# Reshaping a Nanobody Surface for a Phage Protein

## The target, its site and the starting binder

The target is an HK97 gp10 family phage protein from Streptomycetaceae, or possibly one domain of it. Proteins of this family are associated with the head and tail assembly of tailed phages.

Target sequence: MSVVIVGLQELVASFEQAPVRLRVFAAKSVEVTARRVRDEARQRISGHRYLPRYPQSITYDVKPTATGVEAEIGPDKDRPQGPLGNIVEFGTSKNAPLPHLGPALDAAEPDAEHGITIAVQDALL

The site considered here has three parts. A strand near the start of the chain, Val4 to Gly7, offers a greasy edge with exposed backbone, and Glu70 and Glu72 lie on strands nearby. Helices contribute Phe90, Leu105 and Ala112, along with the acidic residues Asp106, Glu109 and Glu113. Loops supply Met1, Ser2, Val3, Gln9 and Gly91.

The binder is a nanobody, a single antibody domain that makes contact mostly through three loops, CDR1 to CDR3. Residues in both chains are numbered sequentially, not by an antibody scheme.

Starting binder sequence: QVQLQESGGGLVQAGGSLRLSCAASGQTSSIDAMGWFRQAPGKEREFVALIRRGGIIKYYADSVQGRFTISRDNAETTVYLQMNSLKPEDTAVYYCAALGRGRPPRPDGVTYWGQGTQVTVSS

Predicted complex (target, then binder):
């Protein structure tokens, strides 16, 4: 596991055909959430002696889907130390875990669900 | 006490698609996430995909990202795995799994297992 998806997955039958307000609000809400998760995860794993480049490997990318919008969040395997993500988060039999993405998601999930709900409601007014 | 019932497995040619379903019953209030693991003959059971209770947060293994999509029925405790662009290396027994909050997406983090459904991808 190296990527977390946050988003609205069956918001409408066709996202491209949805009202402009819905598309903009949904995409913005997802991006705000993804940025918060990325920043919180980076902060939680910062300052570890053997992971000086790993925090900056944590990125997000927001993409529309056929029925909604989502963001991919997590360590980018193409950035320095990014391939270590699963080992860092969950540990191994020999290394204790250093949870960062999971706790960042736990902290963000209630606000993300609420904020996305509000964005949809506002778009329909 | 949670029971997980898988369905949808079968035989498919490479490049084809299958959709797996898993229905949860019993005391499902303790479940924070549901998803899928798989085990090929002679290999360890490995994580495939997981979706959290709100349906907003999903996890995928690197080997399936872009090809598999996990989803859930918001009105019911049923989780789906849409498997597209299937490859022979996807051949395995697929197990539905339920996890409590904060549990890692590894076999030792799973609280409840389904009985498994066979997926076979022929070349």
């Amino acid at each position: 596991m190296s990527v977390v998806i946050v988003g609205l997955q069956e918001l409408v039958a066709s996202f491209e055909q949805a009202p402009v307000r819905l598309r903009v609000f949904a995409a913005k809400s997802v991006e705000v959430t993804a940025r918060r998760v990325r920043d919180e995860a980076r902060q939680r794993i910062s300052g570890h002696r053997y992971l000086p480049r790993y925090p900056q490997s944590i990125t997000y990318d927001v993409k529309p889907t056929a029925t909604g919008v989502e963001a991919e969040i997590g360590p980018d395997k193409d950035r320095p130390q990014g391939p270590l993500g699963n080992i860092v988060e969950f540990g191994t039999s020999k290394n204790a875990p250093l949870p960062h993405l999971g706790p960042a998601l736990d902290a963000a999930e209630p606000d993300a669900e609420h904020g996305i709900t509000i964005a949809v409601q506002d778009a329909l007014l | 006490q949670v029971q997980l019932q898988e369905s949808g497995g079968g035989l498919v040619q490479a490049g084809g698609s299958l959709r797996l379903s898993c229905a949860a019953s019993g005391q499902t209030s303790s479940i924070d996430a549901m998803g899928w693991f798989r085990q090929a003959p002679g290999k360890e059971r490995e994580f495939v995909a997981l979706i959290r209770r709100g349906g907003i947060i999903k996890y995928y293994a690197d080997s399936v990202q872009g090809r598999f999509t996990i989803s859930r029925d918001n009105a019911e405790t049923t989780v789906y795995l849409q498997m597209n662009s299937l490859k022979p290396e996807d051949t395995a027994v697929y197990y539905c799994a339920a996890l409590g909050r904060g549990r890692p997406p590894r076999p030792d983090g799973v609280t409840y297992w389904g009985q498994g459904t066979q997926v076979t991808v022929s070349s």

Every structure and every binding outcome below was computed, and none was measured in a laboratory. For the starting binder, the model could not settle on a trustworthy placement against the target.

## Pro105Trp

The first variant replaced Pro105, in CDR3, with a large aromatic residue. Pro105Trp seems to diminish affinity, by the model's estimate, so the starting binder remained the current lead. Neither version was placed reliably, so there are no dependable contacts to explain the result.

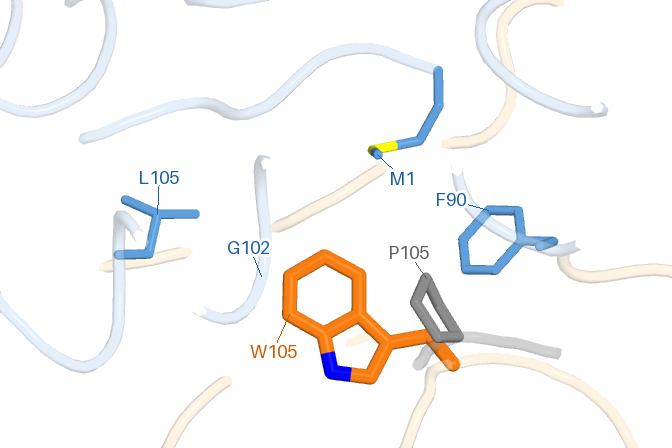
Close-up of Pro105Trp, with the earlier binder laid onto the variant's pose: old side chain gray, new one orange, and the target's Met1, Phe90, Gly102 and Leu105 blue. Only one of the repeated predictions is pictured each time, with dashes for its possible hydrogen bonds; the text goes by what most predictions agree on, which may be fewer bonds.

## Tyr59Asp

This variant exchanged an aromatic residue in CDR2 for a small, negatively charged one. The Tyr59Asp variant binds the target worse, probably, and was set aside. Here too, both versions lacked a reliable placement, and the contacts cannot say why.

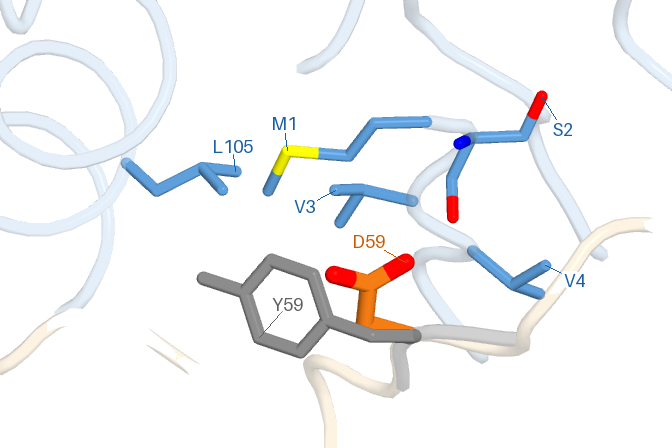
Close-up of Tyr59Asp, with the target's Met1, Ser2, Val3, Val4 and Leu105.

## Lys58Tyr

Next to that position in CDR2, Lys58 was replaced by tyrosine. Per the model, Lys58Tyr probably enhances recognition of the target, and by a large margin. It became the current lead.

Lys58 had no dependable contacts. Tyr58 was placed against the target's Ile5, Gly7 and Gln9, paired backbone to backbone with Ile5, and hydrogen-bonded to Glu70. A likely reason is that tyrosine combines an aromatic ring, suited to the greasy strand, with a polar group that can serve Glu70.

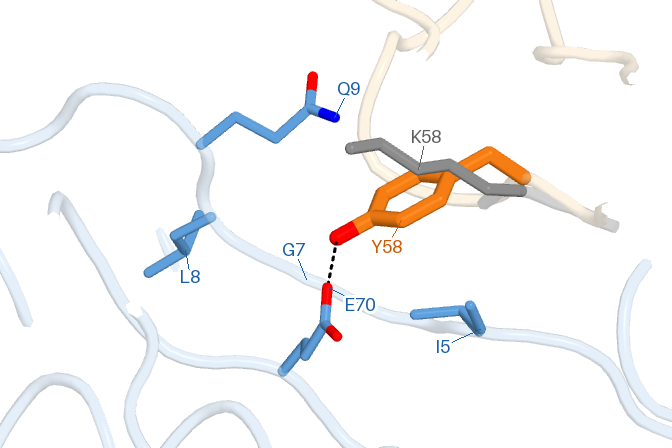
Close-up of Lys58Tyr, with the target's Ile5, Gly7, Leu8, Gln9 and Glu70.

## Arg106Lys

In CDR3, Arg106 gave way to lysine, another long, positively charged residue. Where Arg106Lys is made, this binder's predicted affinity is preserved, at about the level of the current lead, which stayed unchanged. Arg106 had only grazed the target's Phe90, whereas Lys106 lay more fully against it. The similar size and charge of the two side chains may be why so little changed.

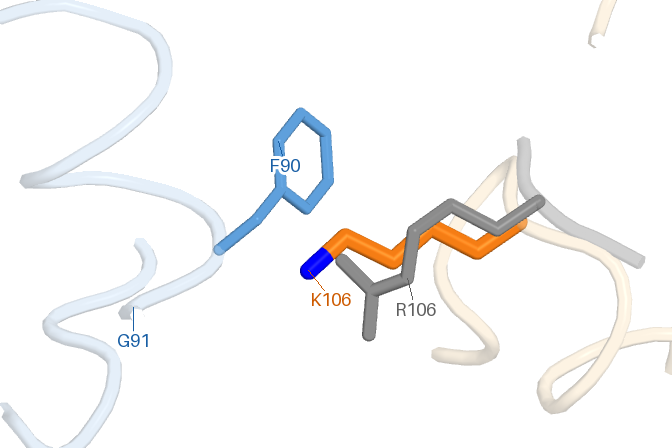
Close-up of Arg106Lys, with the target's Phe90 and Gly91.

## Tyr59His

Here Tyr59, beside the new Tyr58, became histidine. In the model, Tyr59His seems to diminish affinity severely, and the lead was kept. Tyr59 had rested against the target's Met1 and Val4; with His59 the binder no longer had a dependable placement. Histidine is smaller and more polar, which may have weakened the hold on these greasy neighbors.

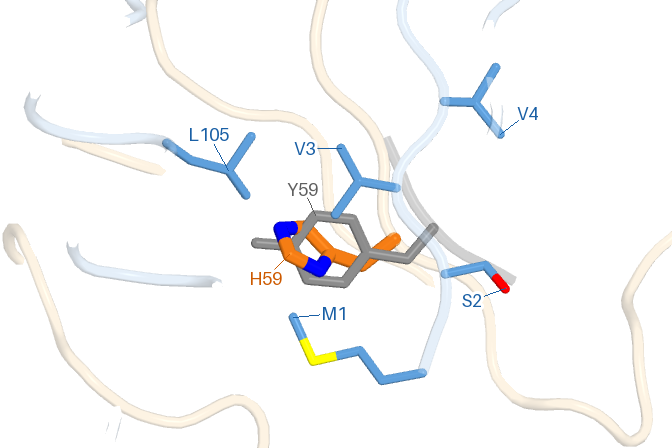
Close-up of Tyr59His, with the target's Met1, Ser2, Val3, Val4 and Leu105.

## Pro105Val

Pro105 in CDR3 was changed again, this time to valine. The Pro105Val variant binds the target far worse, probably, and was not carried forward. Pro105 had sat against the target's Met1 and Phe90, and the variant lost its reliable pose. Valine is greasy as well, so the contacts alone do not explain the size of the drop.

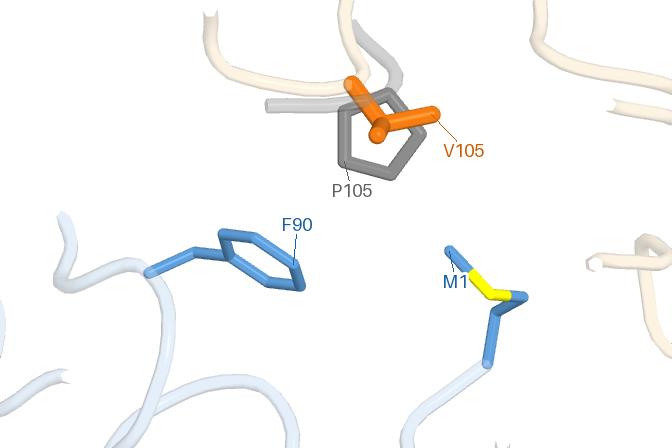
Close-up of Pro105Val, with the variant laid onto the earlier design's pose, showing the target's Met1 and Phe90.

## Ile57Arg

This substitution put a long, positively charged side chain in place of Ile57 in CDR2. Per the model, Ile57Arg probably impairs recognition of the target, and badly; the lead did not change. Ile57 had nestled against the target's Leu105 and Glu109, contacts that vanished along with the confident pose. Arginine might have been drawn to Glu109, but a charged group is a poor partner for Leu105, which may have mattered more.

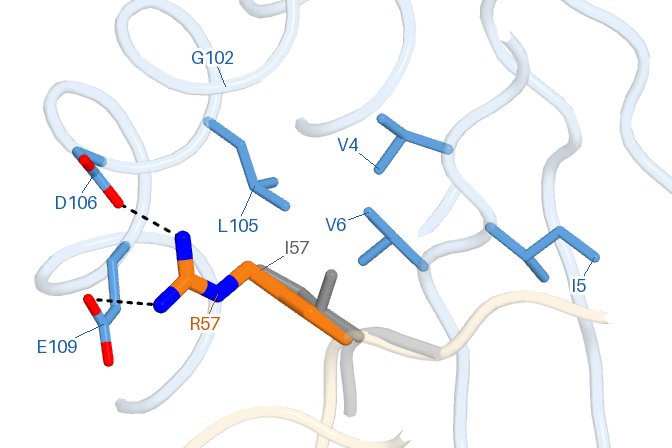
Close-up of Ile57Arg, with the target's Val4, Ile5, Val6, Gly102, Leu105, Asp106 and Glu109.

## Tyr58Leu

Tyr58, already part of the lead, was replaced by leucine. Where Tyr58Leu is made, this binder's predicted affinity slips a long way, and the lead kept its tyrosine. The contacts with Ile5, Gly7, Gln9 and Glu70 were no longer modelled with any confidence. Leucine is greasy, but its side chain cannot hydrogen-bond to Glu70, a plausible part of the loss.

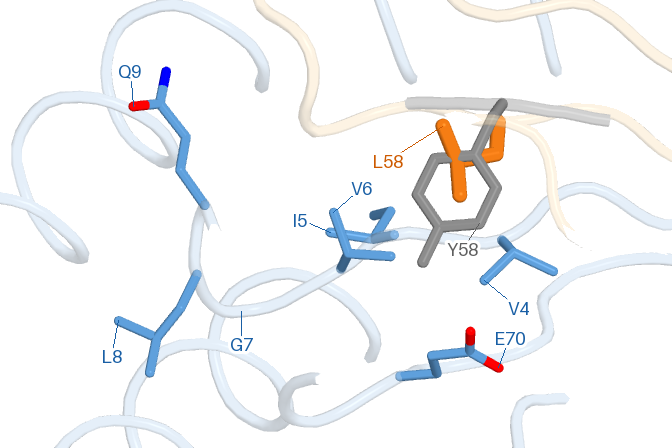
Close-up of Tyr58Leu, with the target's Val4, Ile5, Val6, Gly7, Leu8, Gln9 and Glu70.

## Ile56Lys

Ile56, also in CDR2, was exchanged for lysine. Ile56Lys seems to diminish affinity greatly, according to the prediction, and was dropped. Ile56 had paired backbone to backbone with the target's Gly7 while its side chain lay on Ala112 and Glu113. None of this survived in a trustworthy pose. The nearby Glu113 might have favored lysine, but a charge is probably costly beside Ala112.

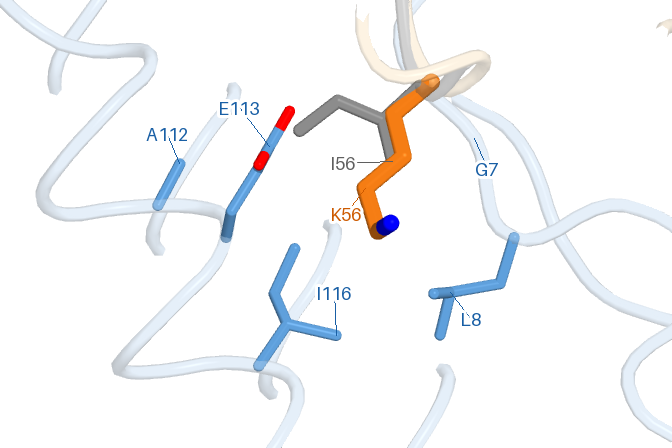
Close-up of Ile56Lys, with the target's Gly7, Leu8, Ala112, Glu113 and Ile116.

## Arg101Tyr

In CDR3, Arg101 was replaced by the uncharged tyrosine. The Arg101Tyr variant binds the target much worse, probably, so Arg101 stayed in the lead. It had formed a salt bridge with the target's Asp106 and lain against it. Tyrosine has no positive charge to offer the aspartate, which likely contributed to the loss of a dependable pose.

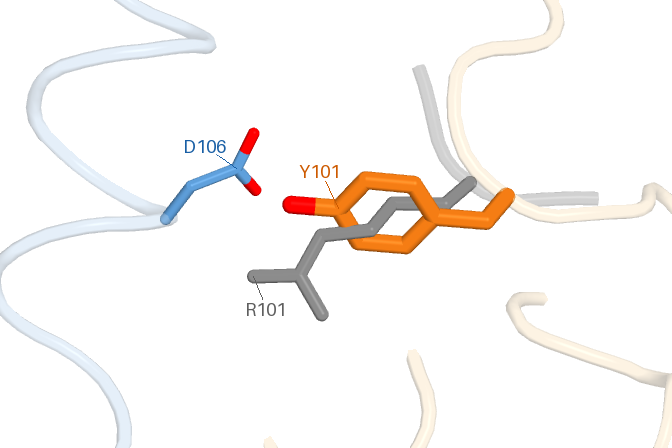
Close-up of Arg101Tyr, with the variant laid onto the earlier design's pose, showing the target's Asp106.

## Tyr58Asn

A further variant at position 58 introduced asparagine, which is small and polar. Per the model, Tyr58Asn probably impairs recognition of the target to a large degree, and the lead held. The contacts with the strand and Glu70 were again lost with the reliable pose. Asparagine keeps a polar group but has no aromatic ring to cover Ile5, which may be its shortcoming.

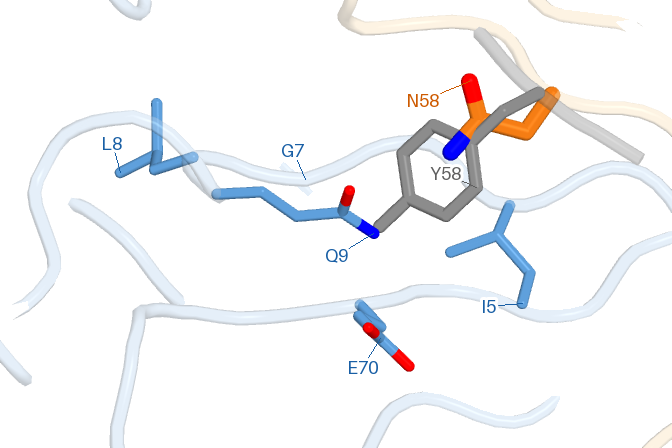
Close-up of Tyr58Asn, with the target's Ile5, Gly7, Leu8, Gln9 and Glu70.

## Arg52Tyr

Arg52 in CDR2 was also exchanged for tyrosine. Where Arg52Tyr is made, this binder's predicted affinity slips heavily, and the substitution was rejected. Arg52 had made salt bridges with both Asp106 and Glu109 of the target. Tyrosine cannot balance those negative charges, a likely reason that no confident pose remained.

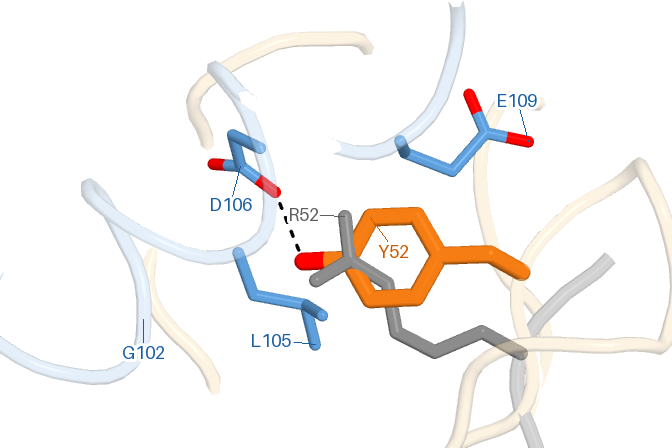
Close-up of Arg52Tyr, with the target's Gly102, Leu105, Asp106 and Glu109.

## Gly54Ser

Gly54, in the same loop, was given a small polar side chain. Gly54Ser seems to enhance affinity, the model suggests, and it joined Lys58Tyr in the current lead.

Gly54 had made only slight contact with the target's Glu109 and Glu113. Ser54 hydrogen-bonded to Glu109 and lay against it, which may account for the gain. Elsewhere, Arg52 also came to rest on Glu109, while Arg101 lost its packing against Asp106.

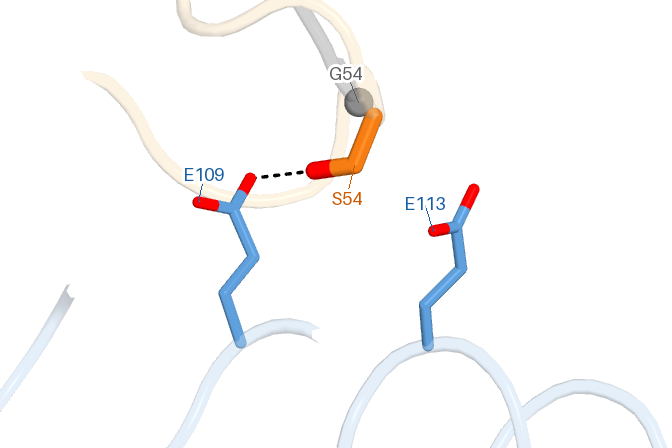
Close-up of Gly54Ser, with the target's Glu109 and Glu113.

## Tyr58Leu, on the Ser54 lead

Leucine was now tried at position 58 in the newer lead. The Tyr58Leu variant binds the target far worse, probably, and the lead was unchanged.

This time a pose could be read. Leu58 paired with the backbone of Val4 instead of Ile5 and sat on Val4 and Val6, while the backbone pairing of Ile56 moved from Gly7 to Val6. The tyrosine's hydrogen bond to Glu70 was gone, again a plausible part of the cost.

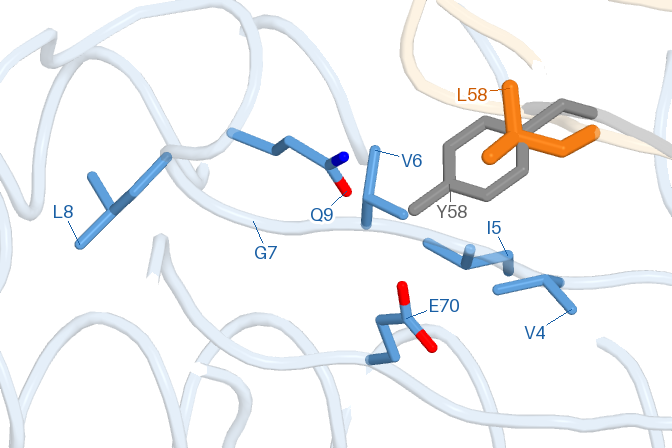
Close-up of Tyr58Leu in the Ser54 lead, with the target's Val4, Ile5, Val6, Gly7, Leu8, Gln9 and Glu70.

## Tyr59His, on the Ser54 lead

Histidine likewise returned at position 59. Per the model, Tyr59His probably enhances recognition of the target in this setting, and it was carried forward with Lys58Tyr and Gly54Ser.

Tyr59 had touched the target's Val4 and Leu105; His59 kept only Val4. The binder's Asp32 also came near Asp106, a pairing of like charges that should not help. The contacts therefore do not explain the gain, or why the same substitution fared so differently before Gly54Ser.

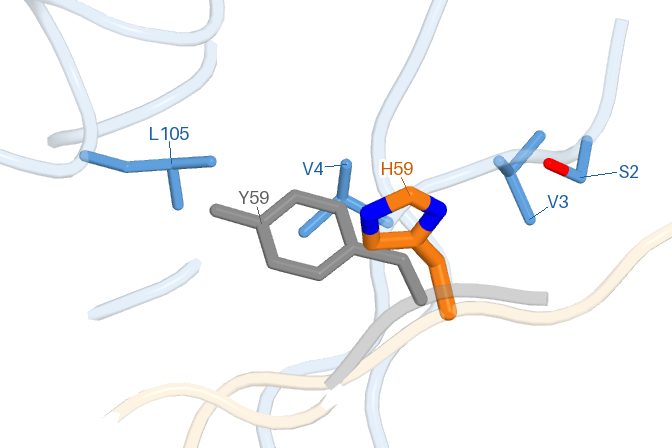
Close-up of Tyr59His in the Ser54 lead, with the target's Ser2, Val3, Val4 and Leu105.

## Arg106Lys, on the His59 lead

Lysine was tried once more at position 106. Where Arg106Lys is made, this binder's predicted affinity is preserved, roughly matching the lead, which retained arginine. The side chain of Arg106 had hydrogen-bonded to the backbone of the target's Phe90; Lys106 lay against Phe90 instead. One contact may simply have made up for the other.

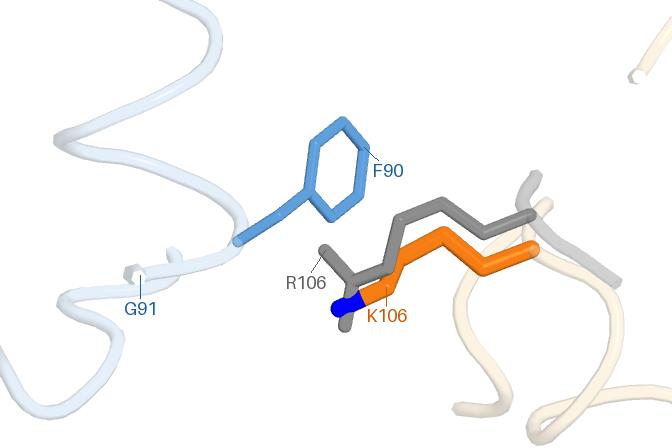
Close-up of Arg106Lys in the His59 lead, with the target's Phe90 and Gly91.

## Ala33Arg

In CDR1, the small Ala33 was replaced by arginine. Ala33Arg seems to leave affinity about intact, in the model's view, and it was not adopted. Ala33 had no steady contact with the target, whereas Arg33 formed a salt bridge with Asp106. Arg52 and Arg101 already served that aspartate, so another positive charge may have added little. Asp32 also lay close to Glu109, another pairing of like charges.

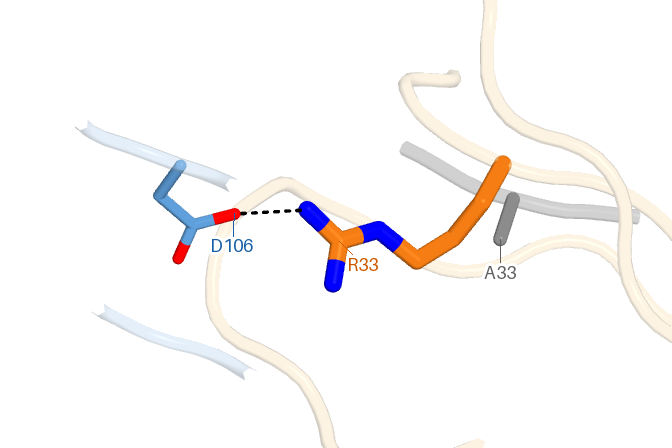
Close-up of Ala33Arg, with the target's Asp106.

## Ile56Glu

The last variant put a negatively charged residue at position 56. The Ile56Glu variant binds the target far worse, probably, and the lead stood. The backbone pairing with Gly7 and the packing on Ala112 and Glu113 disappeared with the dependable pose. Glutamate is likely to be repelled by Glu113, and its charge suits Ala112 no better than lysine's did.

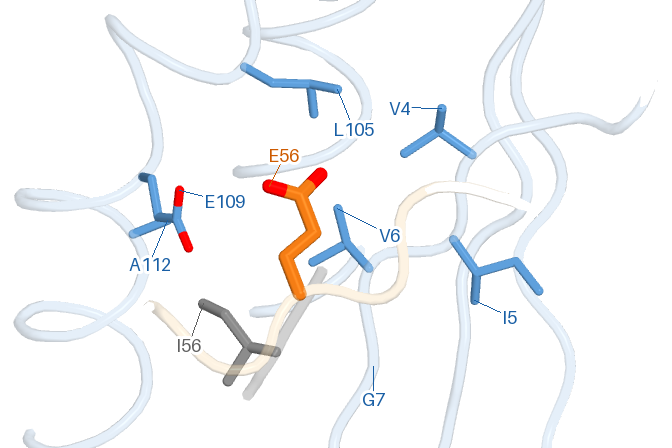
Close-up of Ile56Glu, with the variant laid onto the earlier design's pose, showing the target's Val4, Ile5, Val6, Gly7, Leu105, Glu109 and Ala112.

## The best design

The best design carries Lys58Tyr, Gly54Ser and Tyr59His. It is predicted to bind far better than the starting binder, with moderate confidence in the modelled interface.

Final binder sequence: QVQLQESGGGLVQAGGSLRLSCAASGQTSSIDAMGWFRQAPGKEREFVALIRRSGIIYHYADSVQGRFTISRDNAETTVYLQMNSLKPEDTAVYYCAALGRGRPPRPDGVTYWGQGTQVTVSS

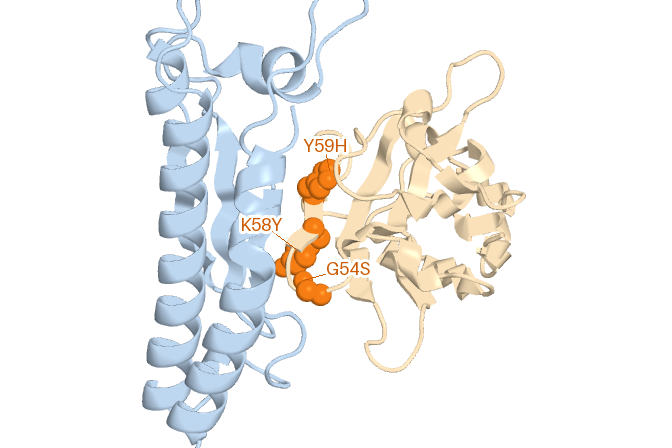
The whole final complex, with the target in pale blue, the binder in pale orange, and the side chains that differ from the start as orange spheres.

## What this target wants from a binder

The predictions favor a CDR2 that lies along the target's Val4 to Gly7 strand and reaches its acidic helix. Position 58 carries much of this. Tyrosine, both aromatic and polar, was favored there over lysine, leucine and asparagine. Position 56 favors a greasy residue, since charges of either sign were predicted to be costly, and position 57 favors isoleucine over arginine.

Against Asp106 and Glu109, the predictions favor positive charge at positions 52 and 101, where tyrosine was a poor substitute. More charge is not automatically better, as Ala33Arg showed. At position 54, a small polar serine that can meet Glu109 is preferred to glycine.

Near Phe90, proline is the safest choice at position 105, while arginine and lysine appear interchangeable at position 106. Position 59 calls for caution: histidine was favored only once Ser54 was present, and aspartate was tested only in the starting binder. The broad advice is to keep greasy side chains on the strand and beside Ala112 and Leu105, to place positive charge opposite the acidic helix, and to avoid adding negative charge there.